# Mutating a minibinder against a Leptospira XRE family regulator

The target is an XRE family transcriptional regulator from Leptospira.

Target sequence: MSSKEDLSAAGKRFMHALRMKGYESNKDISEFAKKHRKGVTTIYRYGRGESEIPEAFLDRLLHQESISKIFITKNKGVWKASLEEKMSLFDKDTEILKWSKTIKEDLNFARMQYLCRNLKEGELDLLGRIAAELQLASDYKLLWSLLSIVINLPPEGRETCARYCIKIEQTFFKKKLKQKLVLK

Starting binder sequence: SRERERERRVLEVILKIIEALLDAALIEHYNLKTSGASSEEIEKKKKEVKFLIKAYKQVKKELKAV

The two are predicted to dock like this:
Amino acid sequence: MSSKEDLSAAGKRFMHALRMKGYESNKDISEFAKKHRKGVTTIYRYGRGESEIPEAFLDRLLHQESISKIFITKNKGVWKASLEEKMSLFDKDTEILKWSKTIKEDLNFARMQYLCRNLKEGELDLLGRIAAELQLASDYKLLWSLLSIVINLPPEGRETCARYCIKIEQTFFKKKLKQKLVLK
Amino acid sequence: SRERERERRVLEVILKIIEALLDAALIEHYNLKTSGASSEEIEKKKKEVKFLIKAYKQVKKELKAV
Repeated sequence: MSSKEDLSAAGKRFMHALRMKGYESNKDISEFAKKHRKGVTTIYRYGRGESEIPEAFLDRLLHQESISKIFITKNKGVWKASLEEKMSLFDKDTEILKWSKTIKEDLNFARMQYLCRNLKEGELDLLGRIAAELQLASDYKLLWSLLSIVINLPPEGRETCARYCIKIEQTFFKKKLKQKLVLK
Repeated sequence: SRERERERRVLEVILKIIEALLDAALIEHYNLKTSGASSEEIEKKKKEVKFLIKAYKQVKKELKAV
């Protein structure tokens, strides 16, 4: 059972994490509450330590907002959840089956390593930036969808899509961006 | 050396790819479990997460050795 002092401290860390995510104003908190199907007053009650934050809600924030459970409940680490924290929750729930194969022998892992090792420096850098955006961007689902669409287009469709993307890019940046994206 | 430097950069990009895939897989596994998806869908995603965790740990180990 948590003390009043423990609940108040957890509530402060919860509100800190929300501010760090960009949910600072009353409007932001209202949007956060709507996104997670909670009442605004419920969110503020958690923040003031007037009620304990449910474990299921902390699990949701861990996965949906990358907000660390152990930061809120135990004052360990920083507000932003690490991949390791998410992995440990998964291990806890699913440790019935023993992992039996070494990853070194996995053909798909070997293929990925081979491909990356054969990329040119510029290609490797681009791939790394794409991977980072797929993980970190607020619109990552849209980015995943766009990549999937393009990959499934025939070559002439990809060429048409690229021409439109160049025009759109120029509109957004009001610069001669073809210098930035040079085809050889 | 340039060879070790190149190897490190390759492994770092591989790690970023695995992190993105693993994070997405963990989110989807959570969503399937909490939405009441079929056992088959949940188990398929569970196996994907297990593979990605193995890959993540292996690449982290290899990076330490470089």

Every structure here, and every gain, loss or lack of change in binding, is computed rather than measured.

## Q58A

Is Q58A predicted to weaken or strengthen the binder's grip? Neither, so the starting design remains the reference, the best so far and the one to be mutated next. In the binder's second helix, Gln58 rests against target Ile103 and Lys104, while alanine only grazes Ile103. That packing appears dispensable.

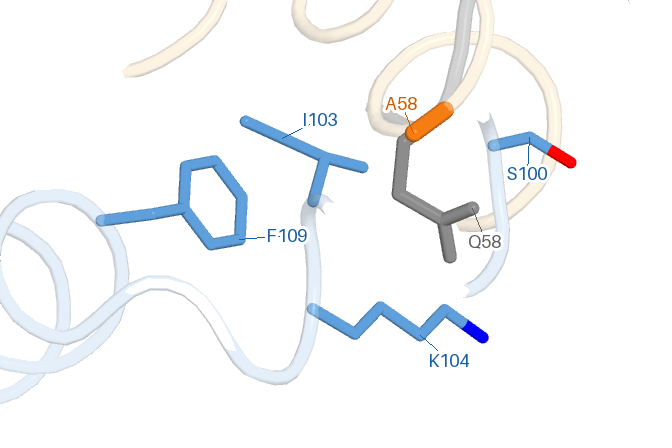
Q58A, with the old side chain in gray, the new one in orange, and target residues including Ile103 and Lys104 in blue. In every panel, a dashed line is a polar contact in that particular model; some don't hold up in repeat predictions, and the text doesn't count them.

## K16Y

Does predicted binding survive K16Y intact? Yes, though without a gain, so the reference stays. Lys16, in the binder's first helix, lies against target Gly128. The tyrosine cannot be placed reliably, so its contacts offer no explanation.

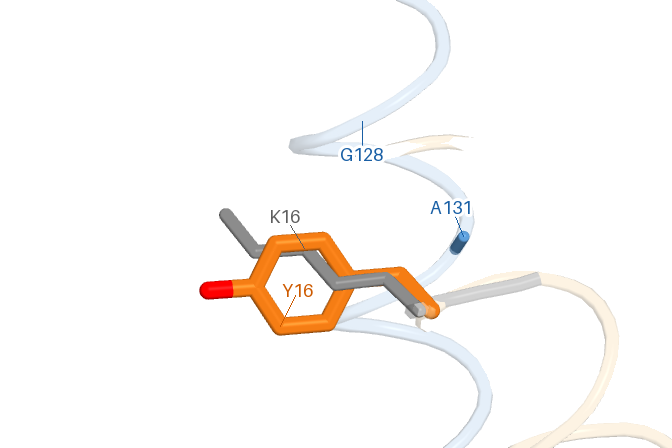
K16Y beside target Gly128 and Ala131.

## L21Y

How should the L21Y variant rank in predicted binding? Level with the reference, which is kept. The binder's first-helix Leu21 meets target Trp144. Where the tyrosine settles is uncertain, so stacking between the two rings cannot be assumed.

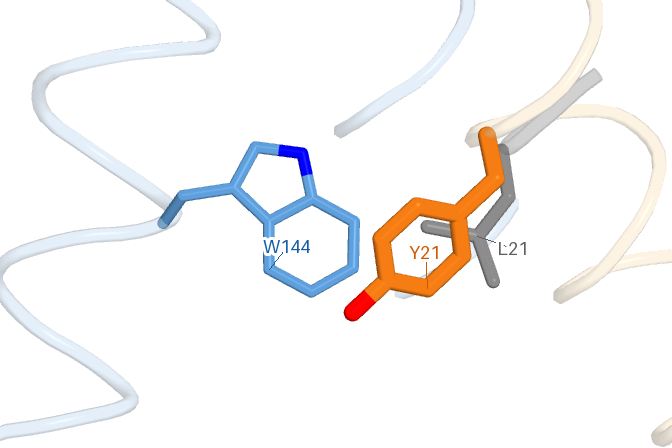
L21Y with target Trp144.

## V13I and E62L

Will V13I and E62L let the binder engage the target more strongly? No, about as strongly in the prediction, and neither is kept. In the binder's first helix, Ile13 covers target Leu124, Leu127 and Gly128, as valine does. In its second, Leu62 reaches target Phe109, whereas glutamate only brushes target Gln113. Other contacts come and go, with no net benefit from the added nonpolar surface.

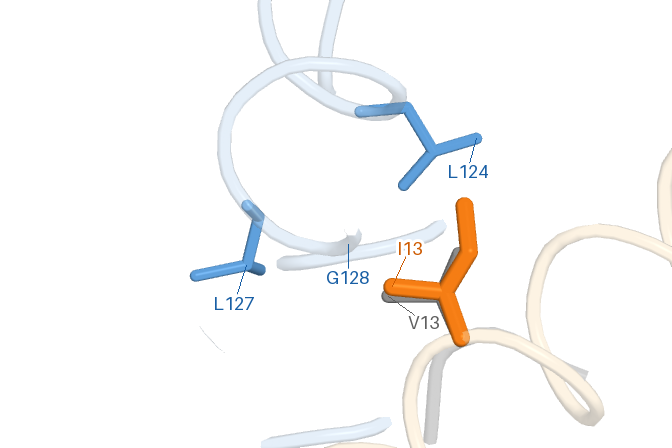
V13I among target Leu124, Leu127 and Gly128.

## D23Y

Can you tell whether D23Y compromises binding? It does not: predicted binding is about the same, and the reference stands. The binder's first-helix Asp23 forms a salt bridge with target Lys86 and touches Gln135. Tyrosine gives up the bridge and lies against target Gln135 and Tyr140, so new packing may offset the lost charge pair.

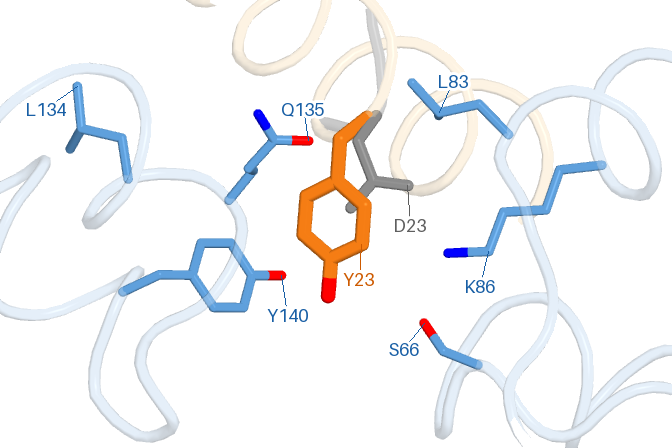
D23Y near target Lys86, Gln135 and Tyr140.

## R6H

Does R6H loosen or tighten the modelled grip? Neither, and arginine stays. Early in the binder's first helix, Arg6 hydrogen-bonds to the backbone of target Arg117 and Leu119 and pairs with target Glu121. The shorter histidine scarcely reaches Arg117, suggesting that these polar links add little overall.

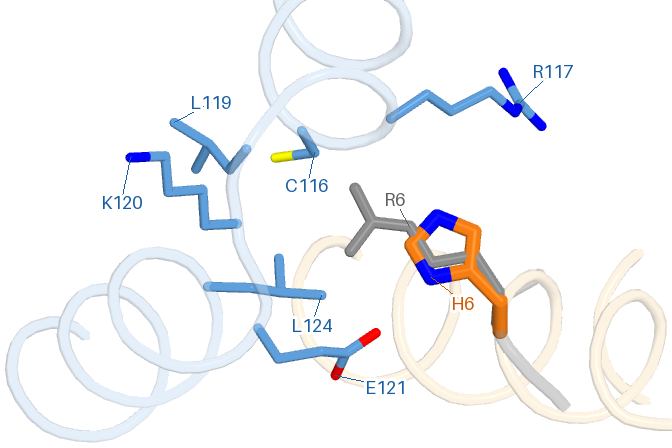
R6H with target Arg117, Leu119 and Glu121.

## E62Q

Is binding expected to survive E62Q intact? Yes, intact but no better, so the reference holds. Near the end of the binder's second helix, glutamate and glutamine both merely skim target Gln113. The charge seems unimportant at so marginal a contact.

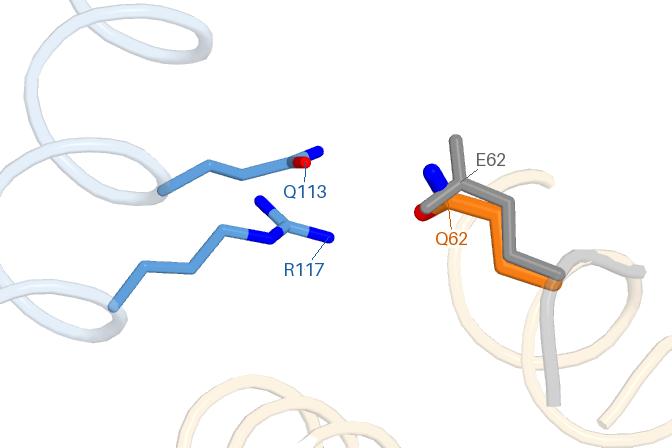
E62Q near target Gln113 and Arg117.

## L26F

Where does the L26F variant rank in computed binding? Level with the reference, so it is set aside. Leu26, in the binder's first helix, touches target Lys86 and Phe90. The larger ring adds target Leu83 and Met87, while binder Lys60 loses its salt bridge to target Glu84. Wider coverage brings no evident advantage.

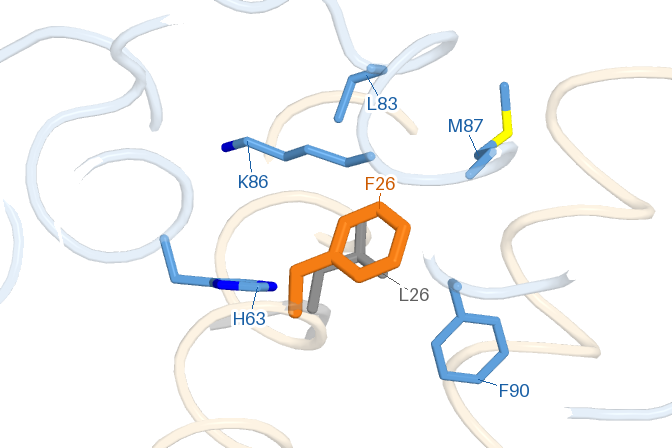
L26F among target Leu83, Lys86, Met87 and Phe90.

## L21T and E62Q

Will L21T with E62Q make the binder hold on more strongly? No, predicted strength is similar, and neither is adopted. Binder Thr21, smaller and more polar than leucine, keeps only a faint contact with target Trp144. Binder Gln62 grazes target Gln113 as glutamate does. Close packing from position 21 therefore looks optional.

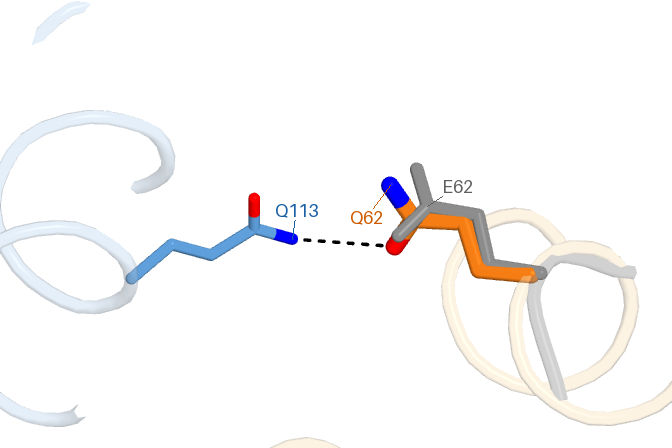
E62Q, one of this step's mutations, beside target Gln113.

## L26I

Does L26I compromise binding? No, it is predicted to strengthen it greatly, and this variant becomes the reference. Binder Ile26 keeps leucine's contacts with target Lys86 and Phe90 and adds Met87. Binder Lys50 also leaves target Phe90 for a salt bridge with target Asp93.

Phenylalanine reaches Met87 too, without benefit, so that contact alone is not the explanation. Isoleucine branches close to the backbone, a shape that may fit this largely nonpolar patch better.

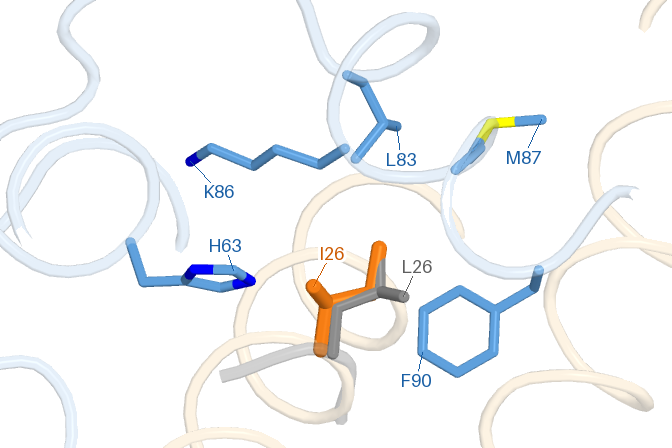
L26I against target Lys86, Met87 and Phe90.

## I14L and I26L

Do I14L and I26L together weaken or strengthen the predicted grip? They weaken it, and the reference stays. In the binder's first helix, Leu14 touches target Met112, Gln113 and Cys116, just as isoleucine does, while binder Leu26 loses target Met87. Undoing the previous step is the likely cause, although this pair does not isolate I14L.

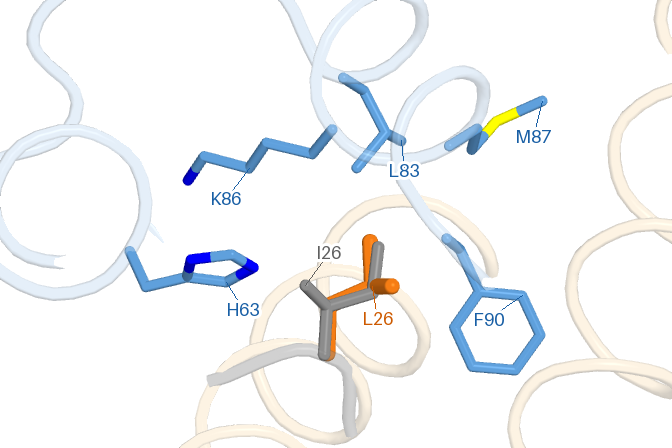
I26L near target Lys86, Met87 and Phe90.

## K54Q

Does modelled binding survive K54Q intact? Yes, and it improves, giving a new reference. In the binder's second helix, Lys54 leans on target Trp99. Glutamine retains that contact, hydrogen-bonds to the Trp99 backbone and reaches target Ile103. A neutral amide may suit these nonpolar neighbors better than a charge does.

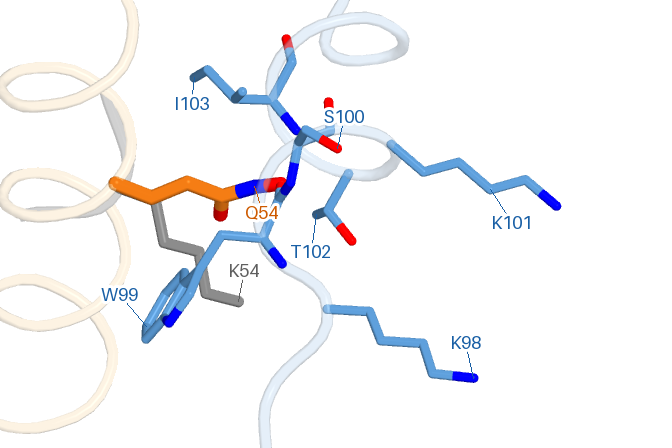
K54Q beside target Trp99 and Ile103.

## V10D

How should the V10D variant rank in expected binding? Below the reference, so valine stays. The binder's first-helix Val10 nestles against target Cys116 and Arg117, whereas aspartate finds no stable partner. The binder shifts, and its Arg6 loses its hydrogen bonds and salt bridge. The cost of burying a charge is a plausible cause.

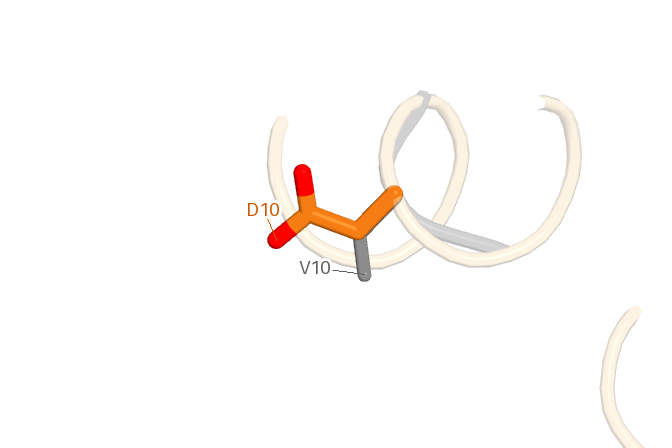
V10D, with the old binder overlaid on the new pose and no target residue near enough to draw.

## I17L

Will I17L let the binder engage more strongly? No, about as strongly by prediction, and the reference is unchanged. The binder's first-helix Ile17 contacts target Met112 and Leu127. Leucine keeps Leu127 and exchanges Met112 for target Ala131, apparently an even trade of nonpolar contacts.

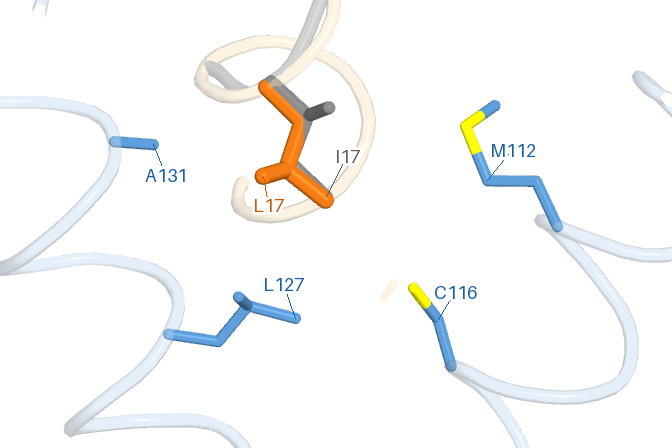
I17L among target Met112, Leu127 and Ala131.

## I53L

Would you expect I53L to compromise binding? Yes, predicted binding falls sharply, and isoleucine stays. In the binder's second helix, both side chains touch target Met87 and Phe90, and leucine adds Ile96. Binder Lys57 gains a salt bridge to target Asp91, while binder Tyr56 loses target Leu83. These changes hardly explain so large a drop; isoleucine's shape may matter here too.

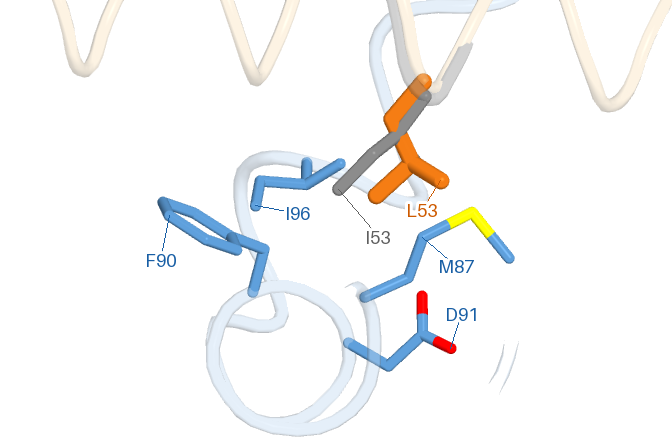
I53L with target Met87, Phe90 and Ile96.

## I14L and K50Y

Do I14L and K50Y weaken or strengthen the computed grip? They strengthen it, and both enter the reference. Binder Leu14 touches target Met112 as well as Gln113 and Cys116, which isoleucine contacts in this comparison. In the binder's second helix, Lys50 lies against target Asp93 and Trp99. Tyrosine keeps both, adds target Glu95 and Ile96, and hydrogen-bonds to Asp93. Binder Phe51 also gains target Asn108, Phe109 and Met112.

A broad ring with a polar tip plausibly suits this mixed surface, but neither mutation is tested alone, so the credit belongs to the pair.

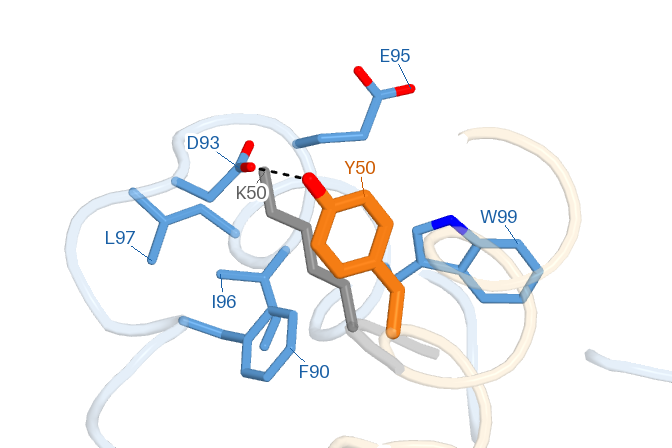
K50Y among target Asp93, Glu95, Ile96 and Trp99.

## V49I and I53F

Does predicted binding survive V49I and I53F intact? No, it weakens greatly, and neither is kept. In the binder's second helix, Ile49 adds target Met87 to valine's contact with Phe90, while binder Phe53 keeps Met87 but loses Phe90. Binder Leu22 and Ile26 both lose Met87. Extra bulk may crowd this patch, though the blame cannot be assigned to either mutation alone.

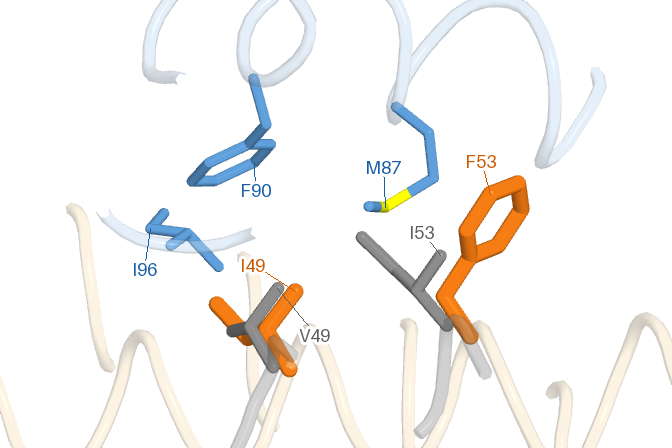
I53F and V49I near target Met87, Phe90 and Ile96.

## What this target wants from a binder

The best design carries I14L, L26I, K50Y and K54Q, and is predicted to bind far better than the start.

Final binder sequence: SRERERERRVLEVLLKIIEALLDAAIIEHYNLKTSGASSEEIEKKKKEVYFLIQAYKQVKKELKAV

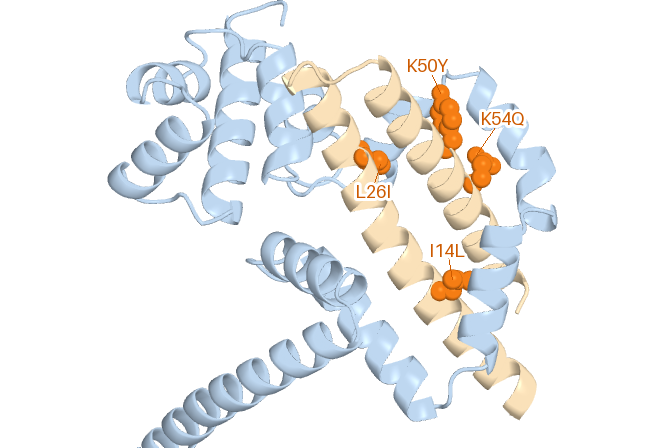
The final complex, with the target pale blue, the binder pale orange and side chains that differ from the start as orange spheres.

The predictions favor isoleucine at binder positions 26 and 53, where both helices meet target Met87 and Phe90. Shape seems to count for more than size: leucine does far worse at either position, and phenylalanine at 26 only matches leucine.

Near target Trp99, they favor a neutral amide at binder position 54, although its backbone hydrogen bond is absent from the final model. They also favor tyrosine at binder position 50, tested only together with leucine at 14. Against target Cys116, nonpolar valine is preferred to aspartate at binder position 10.

The substitutions tried at binder positions 6, 13, 16, 17, 21, 23, 58 and 62 make little predicted difference. The changes to avoid, by these predictions, are a negative charge at 10, leucine at 26 or 53, and enlarging 49 and 53 together.